Mutations in a minibinder against a nucleotidyltransferase domain-containing protein

The target is a nucleotidyltransferase domain-containing protein. Its site spans a helix, a strand and neighbouring loops, and faces a 75-residue helical minibinder. All structures and changes in binding described here are computed, not measured.

Target sequence: MEELSSLNIDNKTKNDITNIVEELRQYPYVHAVILFGSYAKGRIKPISDIDICVITDKDITFEQKVAIVGLASDKLDISIFGELPLPIQFRVFREGKILFNRDWLTLHRIRIETVREYLDFLPIIERYINREFPKNHHDPIRQSKDH

Starting binder sequence: SSEELMKIFRALFDAIRRLAASPDNEEDAMLAIYRYALRLYRERRDELSEDERAEVREMFAEMKRLMLEYARRRQ

Structure prediction before any mutation:
């Protein structure tokens, strides 16, 4: 895992991540494993919301979801990509570090669909924010886009 | 307090036990509770003693076992 070795993470946490990825690669319904949140960026806010994001087949079973989520450790949380809000899905691709990818074409298609859905969603969010916070000193949507 | 936090974990565990015994489709509710409990532990584990952390880890193991058993009965 070349992406992992380039990060400022202690060896115990790197080993935990490696073990989780090795388990997840055995699941044929797992397409990618992406490091996200504070470990990927060094940002803390609210700290460590999502550490490992797992991209799976659509509509995996309850048993499969439990097996994935149950790999979480004291220091690491695991999220399933399809369950995340669309803005977070978009940020996973923008900010995340790919630790495992089964098939680049499949991942590319998922990334493209996520970006298209997010861009279609932005005008809807902007109207909602402007309705809820019409007197803000700054445009909330414009401020979010500048990130 | 750690006592209040432990009561929350025990309540989340009891909720999973009850839902796992249900004849109805409770998969989404159990997964939501399980994910919430895991996140709560990660965020607040430093408030717990070593004995309390061990108890919570045992609860997580039992939650997983109950949910997988539930899944097998419904297949």
């Amino acid at each position: 895992m070349e992406e992992l070795s380039s990060l400022n993470i202690d060896n115990k946490t790197k080993n935990d991540i490696t073990n989780i990825v090795e388990e997840l690669r055995q699941y044929p319904y797992v397409h990618a494993v992406i490091l996200f949140g504070s470990y990927a960026k060094g940002r803390i806010k609210p700290i460590s919301d999502i550490d490992i994001c797992v991209i799976t087949d659509k509509d995996i079973t309850f048993e499969q979801k439990v097996a994935i989520v149950g790999l979480a450790s004291d220091k690491l949380d695991i999220s399933i990509f399809g369950e995340l809000p669309l803005p977070i899905q978009f940020r996973v691709f923008r900010e995340g570090k790919i630790l495992f990818n089964r098939d680049w074409l499949t991942l590319h298609r998922i990334r493209i669909e996520t970006v298209r859905e997010y861009l279609d969603f932005l005008p809807i969010i902007e109207r909602y924010i402007n309705r809820e916070f019409p007197k803000n000193h700054h445009d909330p949507i414009r401020q979010s886009k500048d990130h | 307090s750690s006592e209040e936090l432990m009561k929350i974990f025990r309540a989340l565990f009891d909720a999973i036990r009850r839902l796992a015994a249900s004849p109805d489709n409770e998969e989404d509710a159990m997964l939501a509770i399980y994910r919430y409990a895991l996140r709560l532990y990660r965020e607040r584990r430093d408030e717990l003693s070593e004995d309390e952390r061990a108890e919570v880890r045992e609860m997580f193991a039992e939650m997983k076992r109950l949910m997988l058993e539930y899944a097998r009965r419904r297949q």

The target helix presents hydrophobic F62, V66 and V69 alongside E63, K65 and G70, while the rest of the site includes acidic D74 and D77. The binder meets this surface with its second and third helices. Each trial mutates the current lead, the best design so far, and is compared with it.

Trial 1 makes R35E in binder helix 2, where the arginine lies against target V69 and forms a salt bridge with target E83. The modelled interaction gets much weaker, and no reliable bound pose emerges. Reversing the charge probably turns attraction to E83 into repulsion.

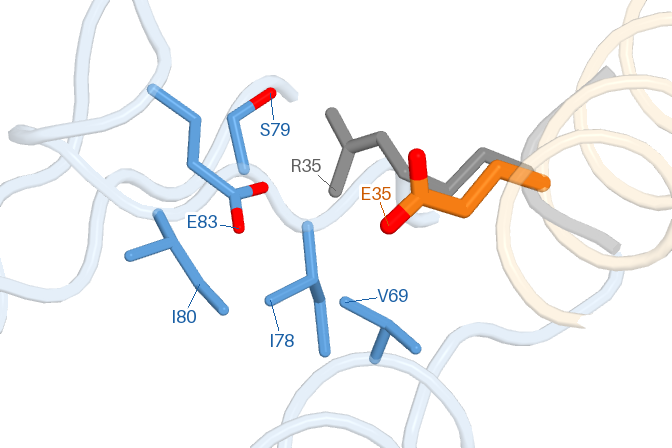
R35E, with the old side chain in gray, the new one in orange and target residues, including V69 and E83, in blue. In every panel, a dashed line is a polar contact in that particular model; the text follows the consensus of the predictions, so the two can differ.

Trial 2 combines L31M/R35D/L38I/Y70F. Binder L31 touches target K65, R35 and L38 meet target V69, R35 also pairs with target E83, and Y70 grazes target F62. The variant is expected to be a much weaker binder, and its placement is uncertain. Another acid at position 35 is a plausible cause, although the mutations cannot be separated.

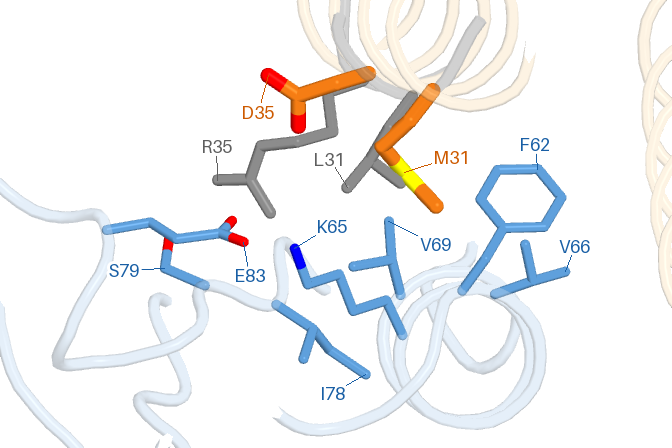
L31M and R35D, shown with target K65, V69 and E83.

Trial 3 introduces L68Q in helix 3, replacing a leucine that rests on target E63 and V66. The modelled interaction weakens. The glutamine's contacts cannot be assigned, but a polar amide is probably a poorer cover for V66 than leucine.

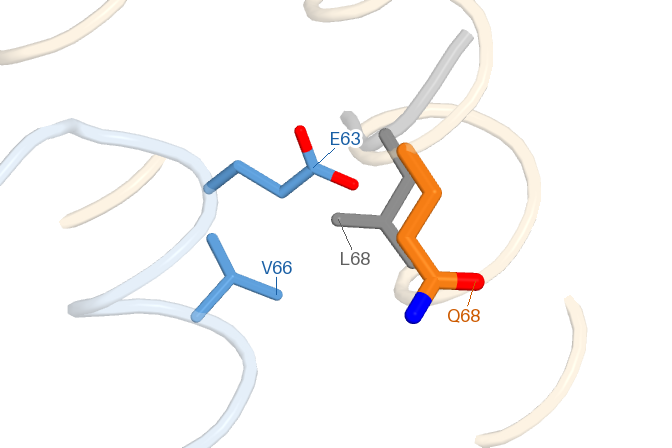
L68Q beside target E63 and V66.

Trial 4 tests E27W in helix 2, where the glutamate lies against target F62. A much weaker binder is expected, with no dependable pose. Although aromatic rings often pair well, tryptophan may be too bulky here, or the lost negative charge may matter.

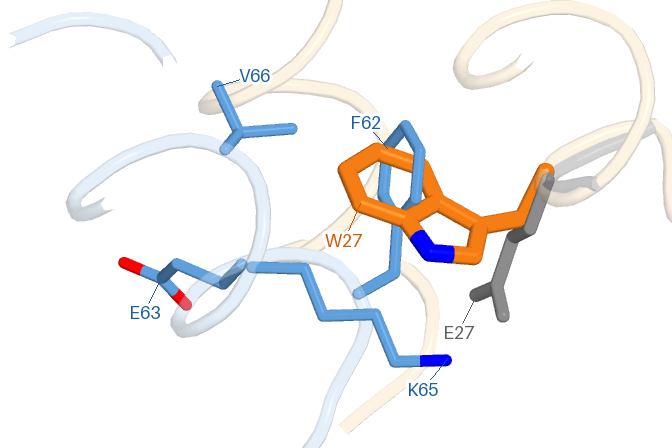
E27W overlaid on the earlier design's pose, with target F62, E63, K65 and V66.

In trial 5, L31D replaces the helix 2 leucine that touches target K65. The modelled interaction becomes far weaker, and the complex is poorly defined. Aspartate could in principle pair with lysine, but the result suggests that this position needs nonpolar contact with the lysine's hydrocarbon stem.

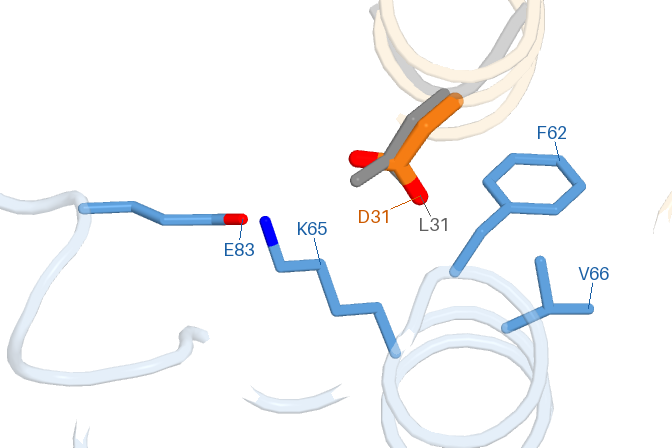
L31D overlaid on the earlier design's pose, with target F62, K65, V66 and E83.

Trial 6 makes Y34H in helix 2, whose tyrosine covers target V69 and G70. This design is expected to bind much more weakly and cannot be placed with confidence. Glycine leaves an open patch on a helix, which the large tyrosine ring probably fills better than the smaller, more polar histidine.

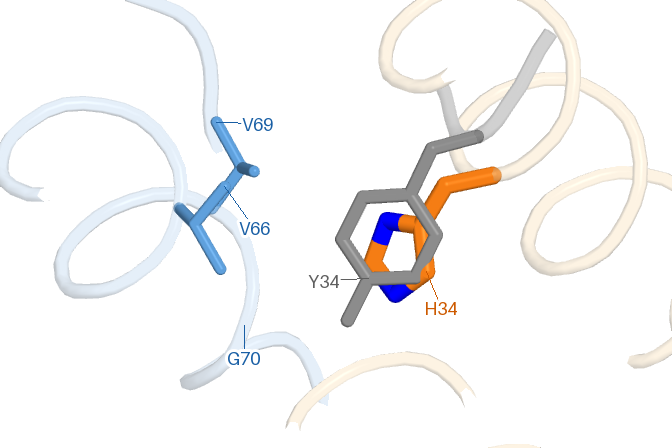
Y34H with target V66, V69 and G70.

Trial 7 combines L38K/R42Y/R57N. Binder L38 touches target V69, and R57 only brushes target D74. Binder R42 lies along target S48, K75, L76 and D77, with a salt bridge to D51 and a hydrogen bond to the K75 backbone. The modelled interaction gets weaker, leaving the new contacts unresolved. Removing arginines from an acidic region may contribute, but no single mutation can be blamed.

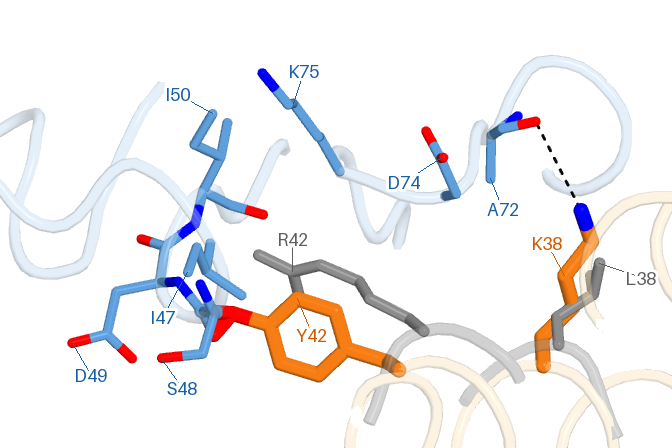
R42Y and L38K near target S48, D49, A72, D74 and K75.

Trial 8 tests M30T, at a helix 2 methionine that contacts target F62. The result is a much weaker predicted binder without a settled pose. Threonine probably cannot reach the ring as the long, flexible methionine does, and its branched side chain is less suited to a helix.

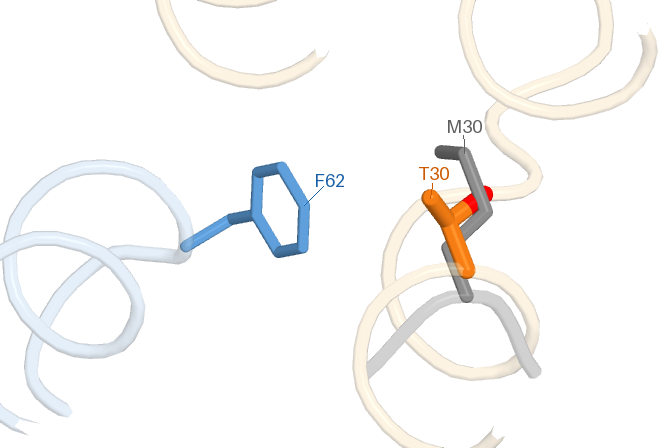
M30T next to target F62.

Trial 9 returns to the leucine against target K65 with L31R. The modelled interaction weakens greatly, and no trustworthy pose is found. Arginine may repel the lysine, but since aspartate also fares poorly, loss of leucine's nonpolar fit is the likelier shared cause.

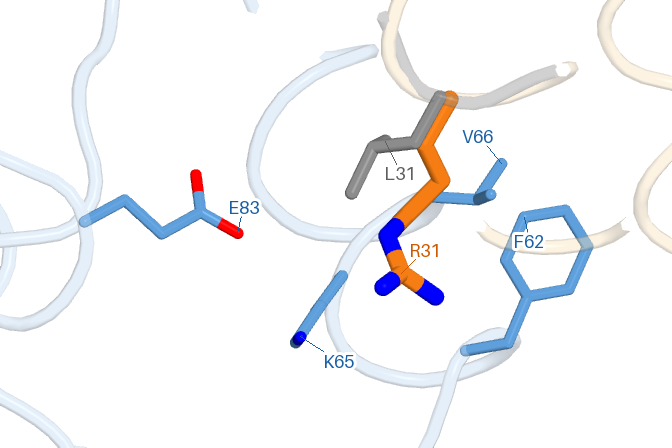
L31R overlaid on the earlier design's pose, with target F62, K65, V66 and E83.

In trial 10, E27K reverses the charge of the glutamate beside target F62. The variant is expected to be a weaker binder, and its contacts are uncertain. Both lysine and tryptophan remove a negative charge that may suit nearby target K65, although the starting model shows no salt bridge there.

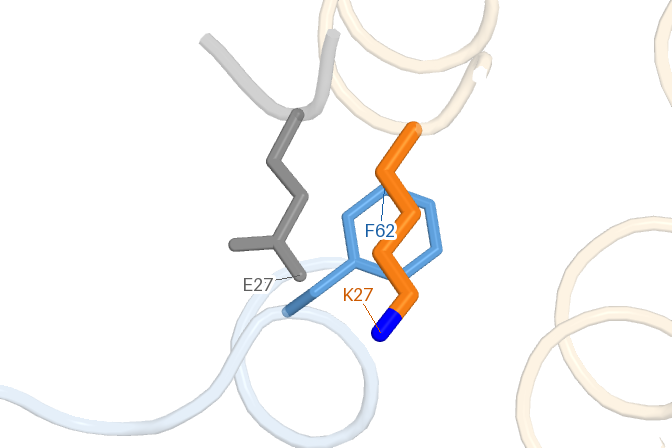
E27K next to target F62.

Trial 11 makes Q75T at the binder's last residue, which hydrogen bonds to target E63. The modelled interaction is essentially unchanged, so the starting design remains the current lead. Threonine makes no persistent target contact, and binder R42 loses its packing against target K75 and L76. The terminal hydrogen bond appears dispensable, perhaps because chain ends are mobile.

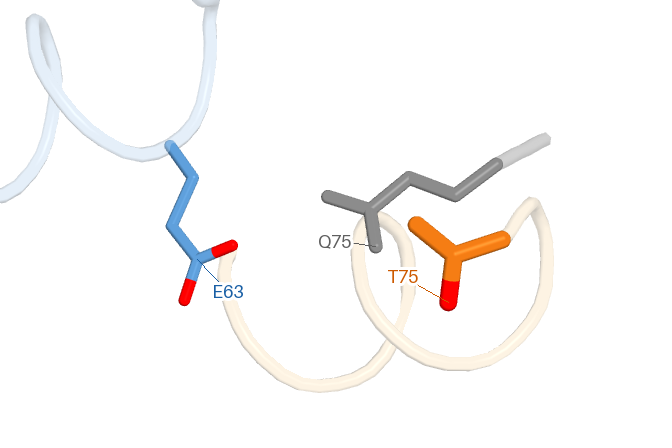
Q75T with target E63.

Trial 12 introduces Y41N in helix 2, where the tyrosine makes only glancing contact with target D74. The modelled interaction gets stronger, and this variant becomes the current lead. N41 hydrogen bonds to D74, binder R42 now also touches that aspartate, and binder A71 loses contact with target F62. The short amide seems better placed than the long ring to offer D74 a hydrogen bond.

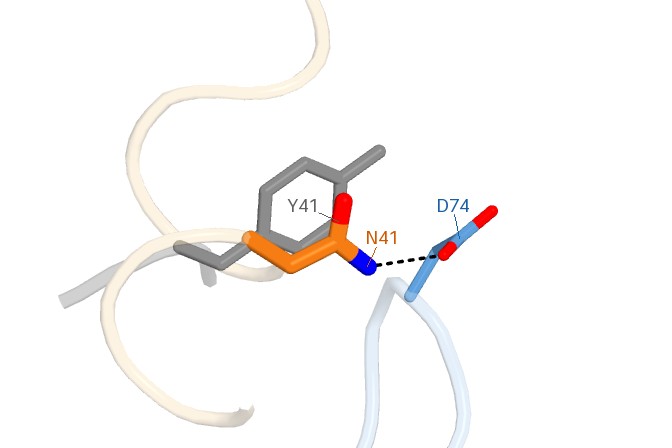
Y41N beside target D74.

Trial 13 tests L38Q, at the helix 2 leucine resting on target V69. The design is expected to be a stronger binder, and L38Q is carried forward with Y41N. Q38 hydrogen bonds to the V69 backbone. Binder R35 gains a hydrogen bond to the target I78 backbone, R57 a salt bridge with target D74, and K64 a contact with target G70. Meanwhile, R35 gives up target E83, and R42 no longer lies against target D74 and K75. Glutamine probably helps by satisfying a backbone group that leucine cannot, though the wider rearrangement may also count.

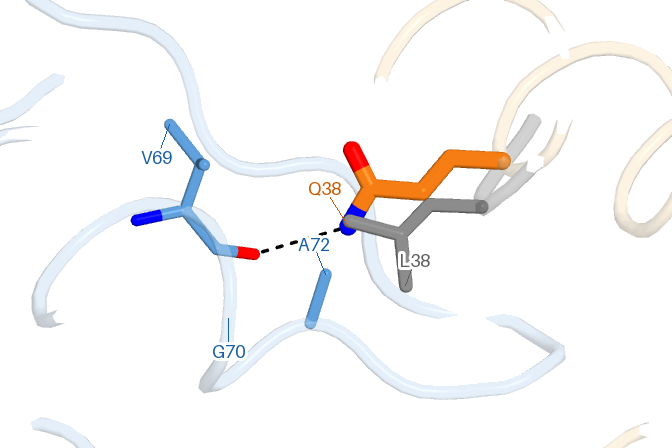
L38Q with target V69, G70 and A72.

Trial 14 applies E27R to the current lead, whose glutamate still touches target F62. The modelled interaction gets far weaker. Arginine also lies against F62, so the contacts do not explain the drop. A preference for negative charge would fit the tryptophan, lysine and arginine results alike.

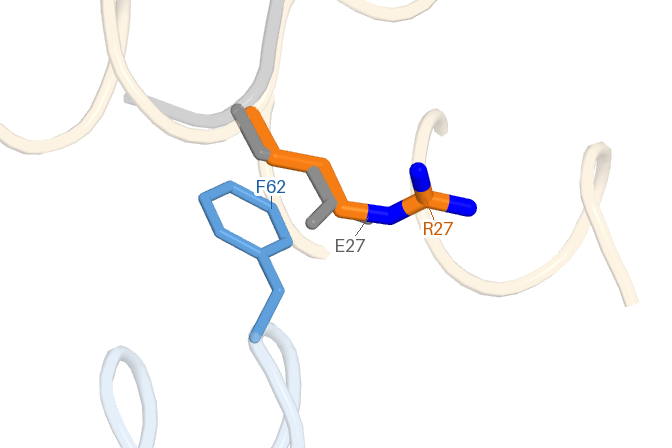
E27R next to target F62.

In trial 15, L31T puts a small, uncharged side chain in place of the leucine on target K65. A much weaker binder is expected, with no well-defined complex. Acidic, basic and neutral polar replacements have now all fared badly, which points to leucine's size and hydrophobicity as the useful properties.

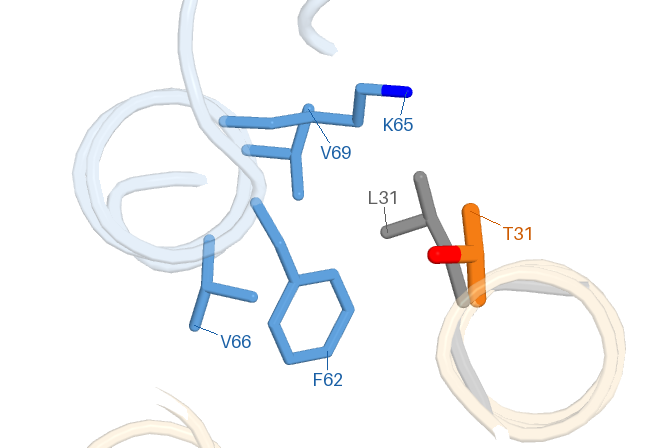
L31T with target F62, K65, V66 and V69.

Trial 16 combines I8T/A15R/A32S, the first two in helix 1 and the third in helix 2. None of the original residues consistently touches the target. The modelled interaction strengthens, and all three mutations join the current lead. The new residues make no lasting target contact either, leaving the gain unexplained; an indirect effect on helix packing or overall charge is possible.

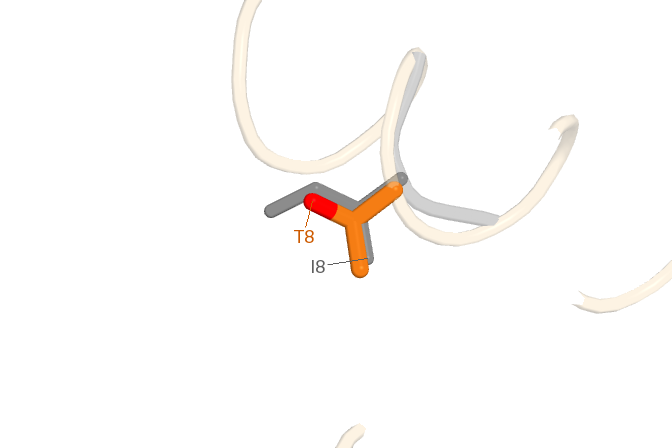
I8T, with no target residue close enough to be drawn.

Trial 17 makes L12Q/D51A/E58Q/F60L, at one binder position in helix 1 and three in helix 3, all without sustained target contact. The variant is expected to be a stronger binder and becomes the current lead. Again, no new contact accounts for the change. Removing two acidic residues may suit the acidic part of the site, but no mutation is tested alone.

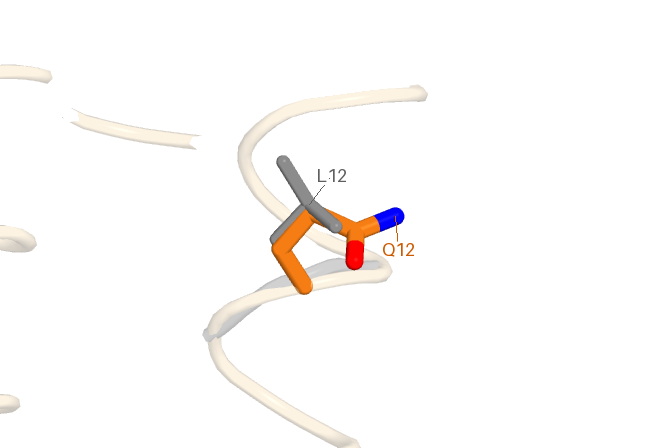
L12Q, with no target residue within drawing range.

Trial 18 combines E27R/R57Q/K64E. Binder E27 touches target F62, R57 forms a salt bridge with target D74, and K64 lies over target G70. The modelled interaction becomes much weaker. R27 stays on F62, Q57 hydrogen bonds to D74, and E64 rests on target V66 instead. E27R alone causes a large predicted loss in trial 14 and may suffice here, so the effects of the other two mutations remain unknown.

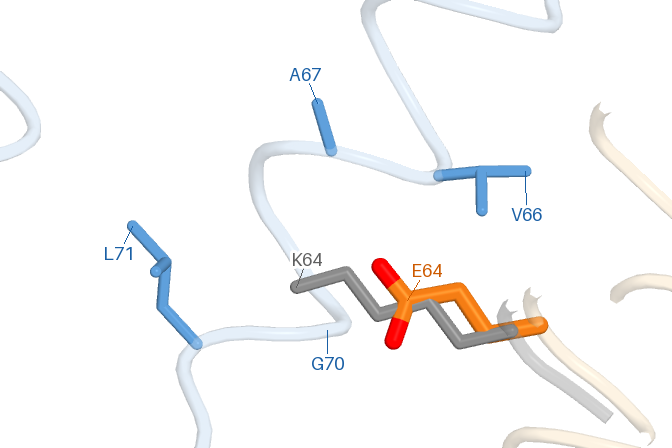
K64E with target V66, A67, G70 and L71.

The best design overall comes from trial 17 and carries I8T/L12Q/A15R/A32S/L38Q/Y41N/D51A/E58Q/F60L. It is expected to be a much stronger binder than the starting design, and its interface is predicted with confidence.

Final binder sequence: SSEELMKTFRAQFDRIRRLAASPDNEEDAMLSIYRYAQRLNRERRDELSEAERAEVRQMLAEMKRLMLEYARRRQ

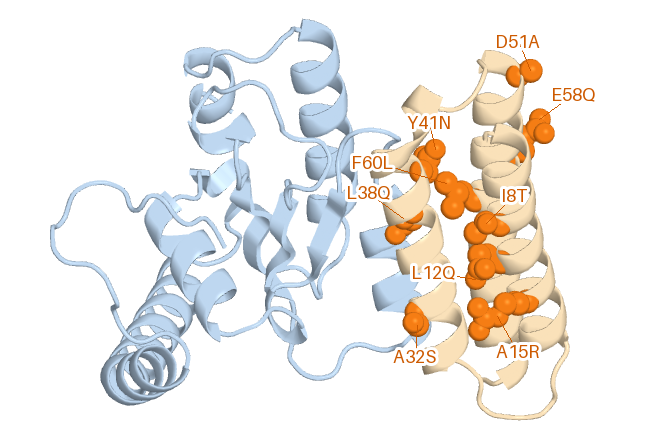
The whole final complex, with the target in pale blue, the binder in pale orange and side chains that differ from the start as orange spheres.

Against this target, the predictions favor a binder that covers the target helix with sizeable hydrophobic side chains: M30 on target F62, L31 on target K65, Y34 over target V69 and G70, and L68 on target V66. Binder M67, Y70 and A71 complete this patch, though none is tested alone. Glutamate is the preferred residue among those tried at binder position 27, for reasons the contacts leave open.

Toward the target's loop and strand, the predictions favor amides and positive charge. Binder Q38 hydrogen bonds to the target V69 backbone and N41 to target D74. In the final model, binder R35 and R42 form salt bridges with target D77, and R45 and R57 with target D74. Binder position 75 tolerates threonine, and mutations outside the interface can also improve predicted binding. The predictions argue against an acid at binder position 35, tryptophan or a positive charge at 27, histidine at 34, and polar or charged replacements for the hydrophobic residues at 30, 31 and 68.